# Nanobody design against a Klosneuvirinae ASCH domain-containing protein

Target: MDKIVLSKEIQQPYLDWIKSGEKVYEGRLKTKIEEWGLKIGRRIKFYDKENPDSWVLIDVTSLPTFADFGTAYDVLGSELIPHKTKNEVIKLYNDLFHNSDEKINDTEPSQMIKDKGVIAFGMRVITMRPLLQ

Starting nanobody (numbered sequentially along the chain): QVQLVESGGGLVQAGGSLRLSCVVSGSTISNQRLGWYRQAPGKQRELVAAITIGGSTVYVDSVKGRFTISKDNAKKTVYLQMNSLKPEDTADYFCNLLIRAYGPEEVWGQGTQVTVSS

Backbone model:
């Protein structure tokens, strides 16, 4: 079955964690997911901008919503972000998603995240470039 | 195929209590993430409470201390005990398996309406 494939950059180590199966959910602002038009069954190619021969092809399996990334992490745990604590996850996403001039508190979601909400979509790996040893 | 049937909603005065039930068929619930969502008219569906795979519970701030999520694996049933209800809790309530890793489409039941009068 030929599917239209959405191509998106993703940074390491997250790409390798998807390939290994440790990372099952990808979290984004709800408005970004709506902008992508993402639905269950949509296919995404995630690739490393710095090494485009490293990529993974996934199908979207679910689109659960959350108020923020801390709540998403409470529910999904390491399948959202392996090898990080809740506060590290909050800090990670605050650094990515915040209003200009917003005072960032690394223990609470930024105002932008609170206002927009989160989708942490589920992924099923279809195929990938083999991991380098 | 997974099916979800919610029940137990109704009209209740502020300060009252309701217990919602959700019967799951077509899947076990013992190793699933389970959640209750709600949707008020004109608003987007929001998470209210969840049970993690490890058995821990998660609540959004607006319901902490008032709502309790639980389950009965043998009956394949998820519960939401709602105490100290407020008019702001008025919504359609839906249960969901938060991990639907396999399936071509999202499945929701019809929900159960909770109306809290002041």
């Amino acid at each position: 079955m030929d599917k239209i494939v959405l191509s998106k950059e993703i940074q390491q180590p997250y790409l390798d964690w998807i390939k290994s199966g440790e990372k099952v959910y990808e979290g984004r602002l709800k408005t970004k997911i709506e902008e992508w038009g993402l639905k269950i069954g949509r296919r995404i190619k995630f690739y490393d901008k710095e090494n485009p021969d490293s990529w993974v092809l996934i199908d979207v399996t679910s689109l659960p919503t959350f108020a923020d990334f801390g709540t998403a992490y409470d529910v999904l745990g390491s399948e959202l972000i392996p090898h990080k604590t809740k506060n590290e996850v909050i800090k990670l996403y605050n650094d990515l998603f915040h209003n200009s001039d917003e005072k960032i508190n690394d223990t609470e979601p930024s105002q932008m995240i609170k206002d927009k909400g989160v989708i942490a979509f589920g992924m099923r790996v279809i195929t990938m470039r083999p991991l380098l040893q | 195929q997974v099916q979800l049937v919610e029940s137990g909603g109704g009209l209740v005065q502020a300060g009252g209590s309701l217990r919602l039930s959700c019967v799951v068929s077509g899947s076990t619930i013992s190793n699933q993430r389970l959640g209750w969502y709600r949707q008020a008219p004109g608003k987007q569906r929001e998470l209210v409470a969840a049970i993690t795979i490890g058995g821990s519970t998660v609540y959004v701030d607006s319901v902490k201390g008032r709502f309790t999520i639980s389950k009965d694996n043998a009956k394949k049933t998820v519960y939401l005990q709602m105490n100290s209800l407020k008019p702001e809790d008025t919504a359609d309530y839906f249960c969901n398996l938060l991990i639907r890793a396999y399936g071509p489409e999202e499945v929701w039941g019809q929900g159960t309406q909770v109306t809290v009068s002041s």

All structures and outcomes here were predicted computationally, and none was tested experimentally.

## Round 1: Pro104→Gly

Pro104→Gly, in the binder's CDR3, strongly favored predicted binding. The proline had made no consistent contact, whereas the glycine backbone hydrogen-bonded to target Ser62, and binder Leu98 came to rest against target Pro64. Proline is rigid and lacks an amide hydrogen, so replacing it may have let the loop settle along the target strand. Gly104 entered the parent sequence, the best design so far.

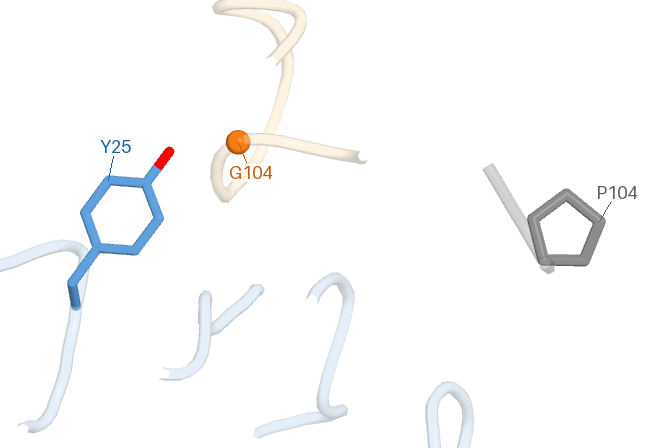
Pro104→Gly near target Tyr25, with the old binder overlaid on the new pose (old side chain gray, new orange, target residues blue). Each close-up shows one of several predicted models, with close polar atoms joined by dashes; the text counts only contacts that most of the models share.

## Round 2: Tyr102→Glu

Tyr102→Glu probably made a worse binder. The CDR3 tyrosine had grazed target Thr61, Met123 and Arg124, while glutamate grazed only Thr61 and Arg124. It formed no salt bridge with the arginine, and these faint contacts did not clearly explain the decline. Tyr102 stayed.

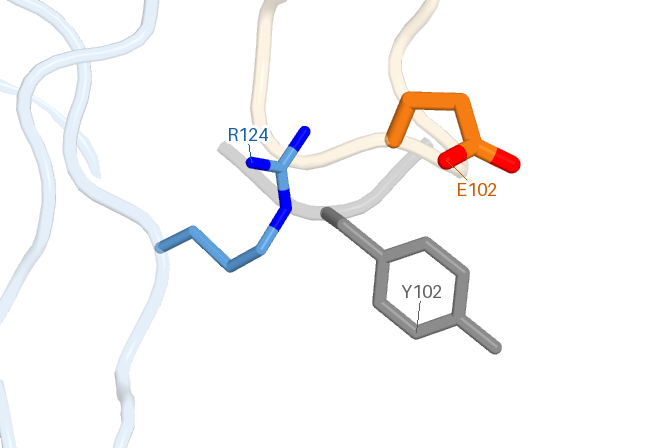
Tyr102→Glu beside target Arg124.

## Round 3: Val58→Ile

The Val58→Ile variant had weaker predicted binding than the parent sequence. Either side chain at this CDR2 position lay against Asp74 and Val75 on a target helix, but with isoleucine, binder Thr52 lost its contact with Val75. The extra carbon may have disturbed an already close fit. Val58 was retained.

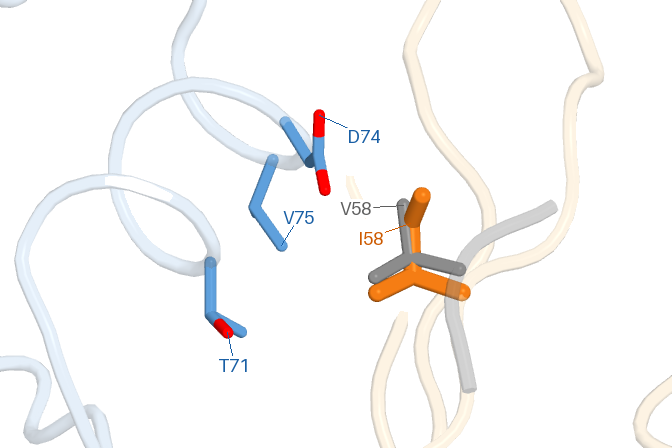
Val58→Ile with target Thr71, Asp74 and Val75.

## Round 4: Tyr102→His + Gly103→Leu

Tyr102→His + Gly103→Leu sharply lowered predicted affinity, and the variant could not be placed reliably on the target. In the parent sequence, Tyr102 had skimmed target Thr61, Met123 and Arg124, and the Gly103 backbone had hydrogen-bonded to Thr61. Leucine may have been too bulky for so close an approach, though the two mutations could not be separated. Neither was kept.

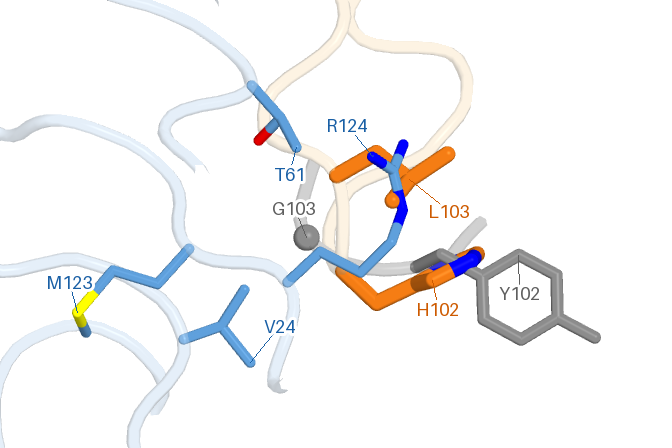
Tyr102→His + Gly103→Leu overlaid on the earlier pose, with target Val24, Thr61, Met123 and Arg124.

## Round 5: Glu105→Arg

With Glu105→Arg, the binder was expected to bind the target more readily. Glutamate at this CDR3 position had brushed target Thr61; arginine brushed both Thr61 and Ser62, while binder Leu98 lost contact with target Pro64. Such small shifts hardly accounted for the gain, which may instead have come from the reversal of charge. Arg105 joined the parent sequence.

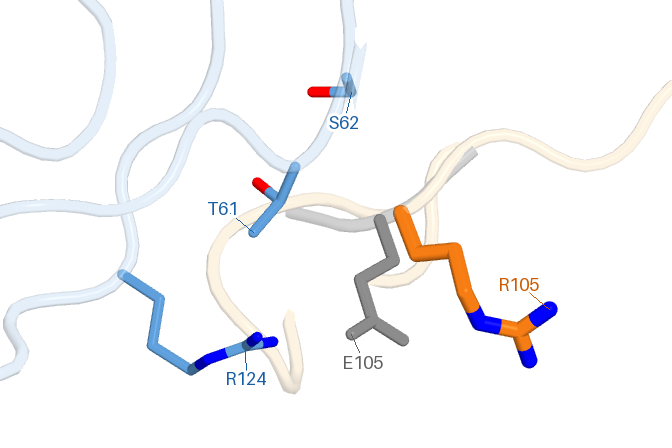
Glu105→Arg with target Thr61, Ser62 and Arg124.

## Round 6: Arg33→Lys + Arg100→Lys

Arg33→Lys + Arg100→Lys gave a far looser predicted binder, with no dependable pose. Arg33, in CDR1, had lain against target Val75 and Leu76 and hydrogen-bonded to their backbone. Both it and Arg100, in CDR3, had formed salt bridges with target Glu79. Lysine keeps the charge but lacks arginine's flat group of hydrogen-bond donors, so charge alone was apparently insufficient at one or both sites. Both arginines stayed.

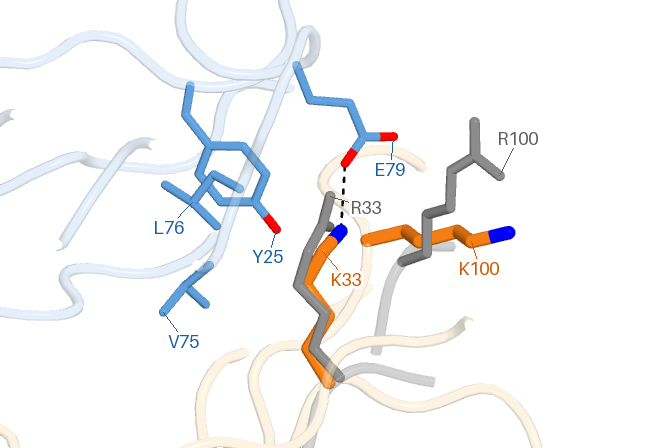
Arg33→Lys + Arg100→Lys with target Tyr25, Val75, Leu76 and Glu79.

## Round 7: Gln32→Asn + Tyr102→Glu

Together, Gln32→Asn + Tyr102→Glu favored binding in the prediction. Binder residue 32, in CDR1, had no lasting target contact in either form. Tyr102 had by then been hydrogen-bonding to target Thr61 through its backbone, whereas Glu102 only grazed Thr61 and Arg124. Binder Glu106 left target Pro64, met Ile40 and gained a backbone-to-backbone hydrogen bond with Thr61.

Since Tyr102→Glu had been unfavorable in round 2, the difference presumably involved Asn32, the newly present Arg105, or both. Both mutations were carried forward.

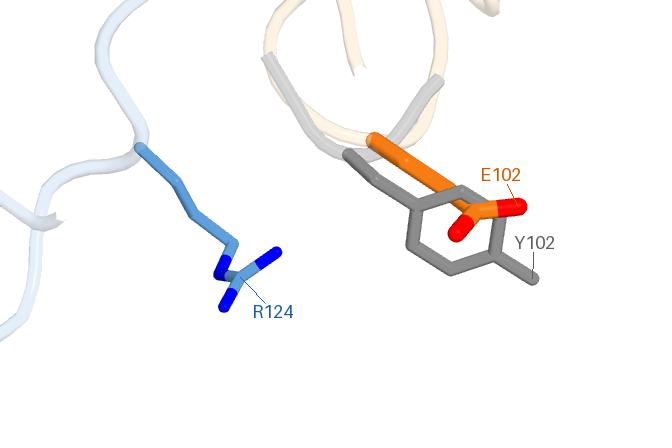
Tyr102→Glu next to target Arg124.

## Round 8: Gly103→Glu

Gly103→Glu probably made a much worse binder, and no trustworthy pose emerged. The glycine backbone had hydrogen-bonded to target Thr61 and to the backbone of Met123, linking CDR3 to two strand segments. Together with round 4, this suggested that the position lacked room for a large side chain or needed glycine's backbone freedom. Gly103 remained.

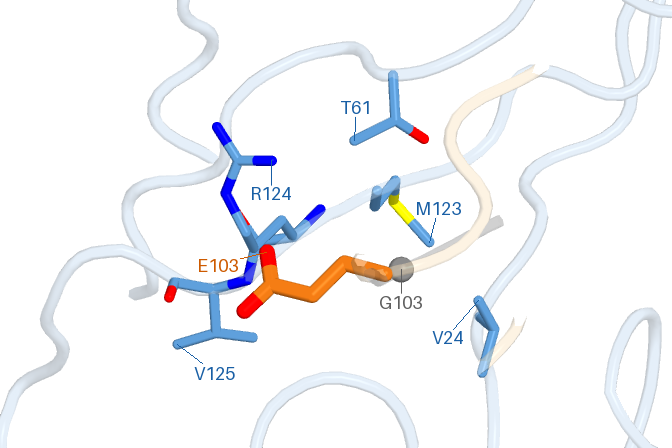
Gly103→Glu overlaid on the earlier pose, with target Val24, Thr61, Met123, Arg124 and Val125.

## Round 9: Leu98→Asn + Arg105→Thr

Predicted binding of the Leu98→Asn + Arg105→Thr variant was far weaker than that of the parent sequence, and its position on the target was uncertain. Leu98, in CDR3, had rested against target Tyr25, a hydrophobic contact to which polar asparagine is poorly suited. Threonine meanwhile removed a positive charge from near target Thr61 and Ser62. Either change could have contributed, and both were discarded.

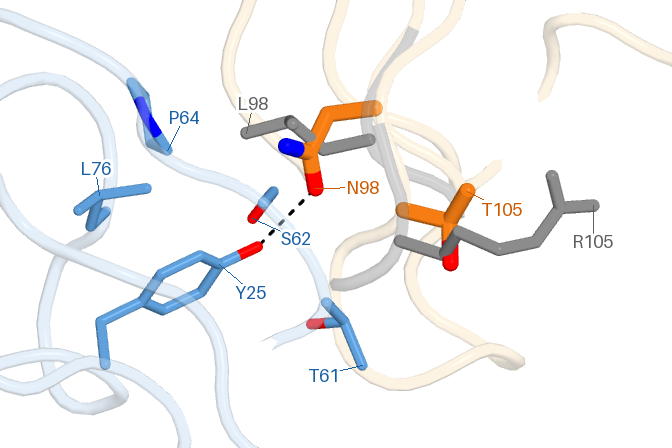
Leu98→Asn + Arg105→Thr with target Tyr25, Thr61, Ser62, Pro64 and Leu76.

## Round 10: Arg105→Ile

Arg105→Ile lowered computed affinity. Isoleucine touched target Thr61 and Ser62 as lightly as arginine had, but other contacts moved. Binder Leu98 and Glu106 left target Tyr25 and Ile40, respectively, for Pro64, and Glu106 lost its backbone bond with Thr61. Binder Gln44, in the framework, settled against target Lys30. Residue 105 thus seemed to influence how CDR3 sat despite making little contact itself. Arg105 was retained.

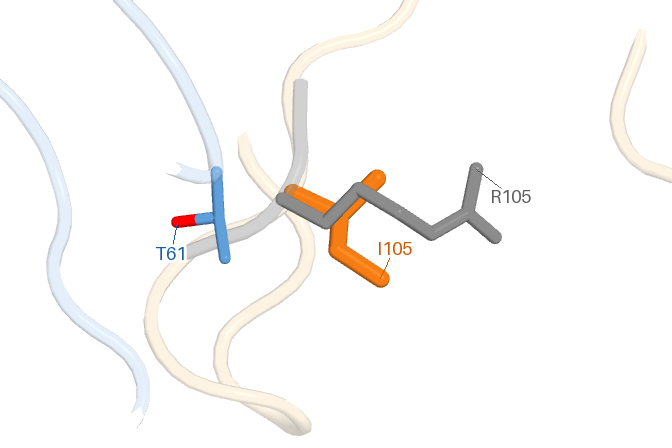
Arg105→Ile beside target Thr61.

## Round 11: Arg100→Asn + Arg105→Leu

Carrying Arg100→Asn + Arg105→Leu, the binder was predicted to bind much less readily and found no convincing pose. Neutral asparagine could not reproduce the Arg100 salt bridge with target Glu79, and leucine removed the charge near target Thr61 and Ser62. Losing the salt bridge was a plausible cause, but it was not tested alone. The parent sequence stood.

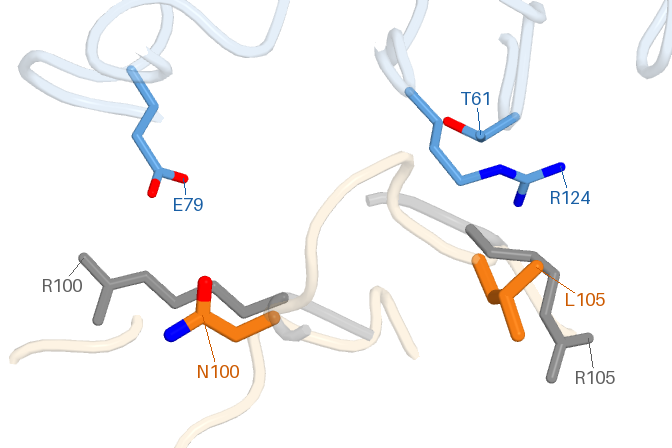
Arg100→Asn + Arg105→Leu overlaid on the earlier pose, with target Thr61, Glu79 and Arg124.

## Round 12: Arg105→Lys

Arg105→Lys yielded a binder modelled as about as tight as the parent sequence. Lysine kept the same glancing contacts with target Thr61 and Ser62. A long, positively charged side chain therefore appeared sufficient here, with no particular need for arginine. As nothing was gained, Arg105 stayed.

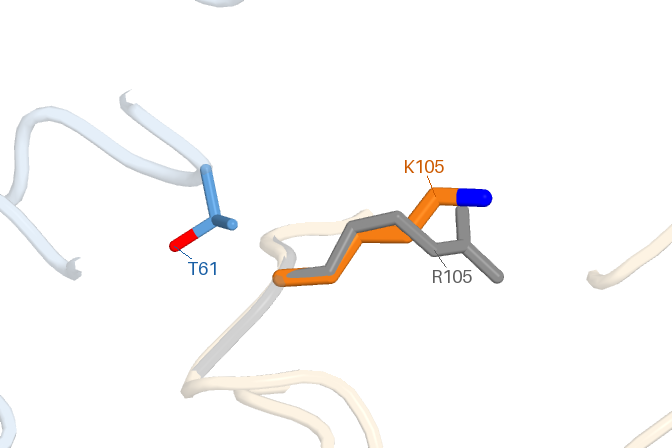
Arg105→Lys beside target Thr61.

## Round 13: Arg105→Asn

Arg105→Asn disfavored predicted binding. Asparagine sat more firmly against target Thr61 than arginine had, but binder Glu106 lost its backbone bond with that residue, as it had with isoleucine. Closer contact from a short, neutral side chain apparently did not compensate. The mutation was dropped.

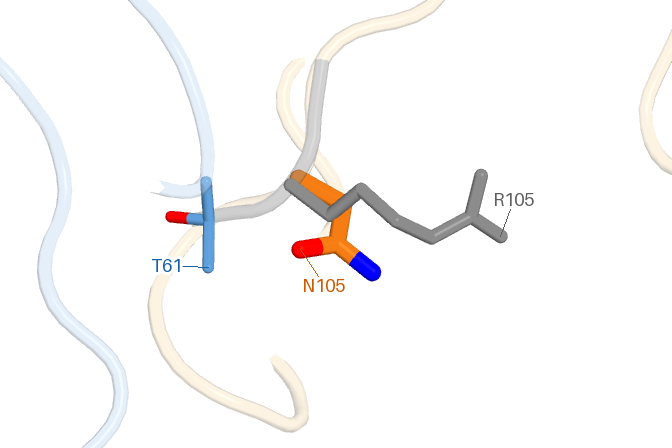
Arg105→Asn beside target Thr61.

## Round 14: Glu102→Phe

Glu102→Phe probably produced a far worse binder. Glutamate had brushed target Thr61 and Arg124, while phenylalanine brushed only Arg124. Binder Gly104 lost its hydrogen bond to target Ser62, and binder Glu106 lost both its Ile40 contact and its backbone bond with Thr61, although Leu98 gained contact with target Pro64. CDR3 seemed to have loosened from the strand. Ring size alone was an unlikely explanation, since tyrosine had served here earlier. Glu102 was kept.

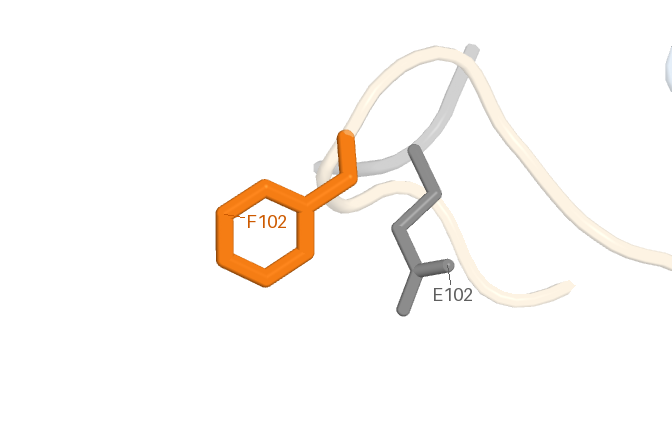
Glu102→Phe, with no target residue close enough to be drawn.

## Round 15: Arg105→Glu

The Arg105→Glu variant, which restored the starting residue, had far weaker predicted binding than the parent sequence. Both side chains only skimmed target Thr61 and Ser62, so the contacts did not explain the drop. It did fit a preference for positive charge, perhaps sharpened by repulsion from binder Glu102 and Glu106. Arg105 remained.

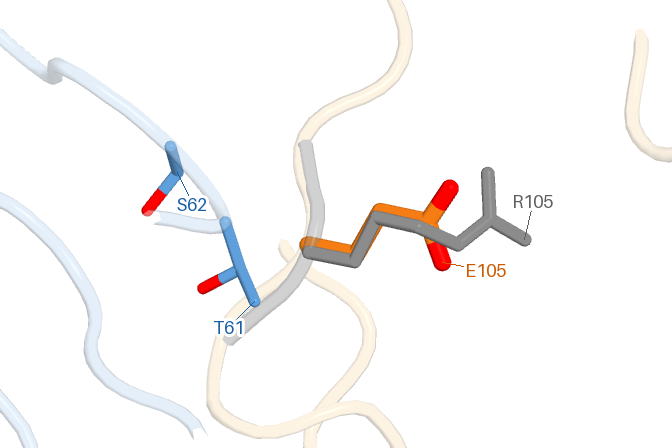
Arg105→Glu with target Thr61 and Ser62.

## Final design

The best design came from round 7 and carried Gln32→Asn + Tyr102→Glu + Pro104→Gly + Glu105→Arg. It was predicted to bind far better than the starting nanobody, with a confidently modelled interface.

Final sequence: QVQLVESGGGLVQAGGSLRLSCVVSGSTISNNRLGWYRQAPGKQRELVAAITIGGSTVYVDSVKGRFTISKDNAKKTVYLQMNSLKPEDTADYFCNLLIRAEGGREVWGQGTQVTVSS

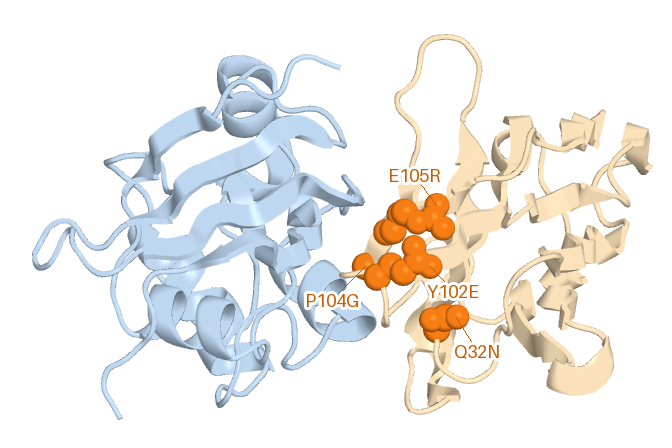
The whole final complex, with the target pale blue, the binder pale orange and side chains that differ from the start as orange spheres.

## What the target wants from a binder

The predictions favored a CDR3 held by backbone hydrogen bonds: binder Gly103 to target Thr61 and Met123, Gly104 to Ser62, and Glu106 to Thr61 and Leu63. They supported glycine at 103 and 104, and argued against large side chains at the former and proline at the latter. Position 105 preferred arginine or lysine over isoleucine, asparagine and especially glutamate. Position 102 depended on context: glutamate suited it alongside Asn32 and Arg105, where phenylalanine fared badly.

Around target Val75, Leu76 and Glu79, the predictions favored keeping binder Arg33 and Arg100, though neither was varied alone. Compact binder residues Ala50, Thr52 and Val58 covered Val75, and even isoleucine at 58 was unfavorable. Hydrophobic binder Leu98 met target Tyr25, while the untested framework residues Tyr37, Gln44 and Leu47 engaged target Thr65, Lys30 and Phe66, respectively. Overall, the predictions favored preserving the arginines and close hydrophobic contacts while avoiding changes that pull the CDR3 backbone off the target's strands.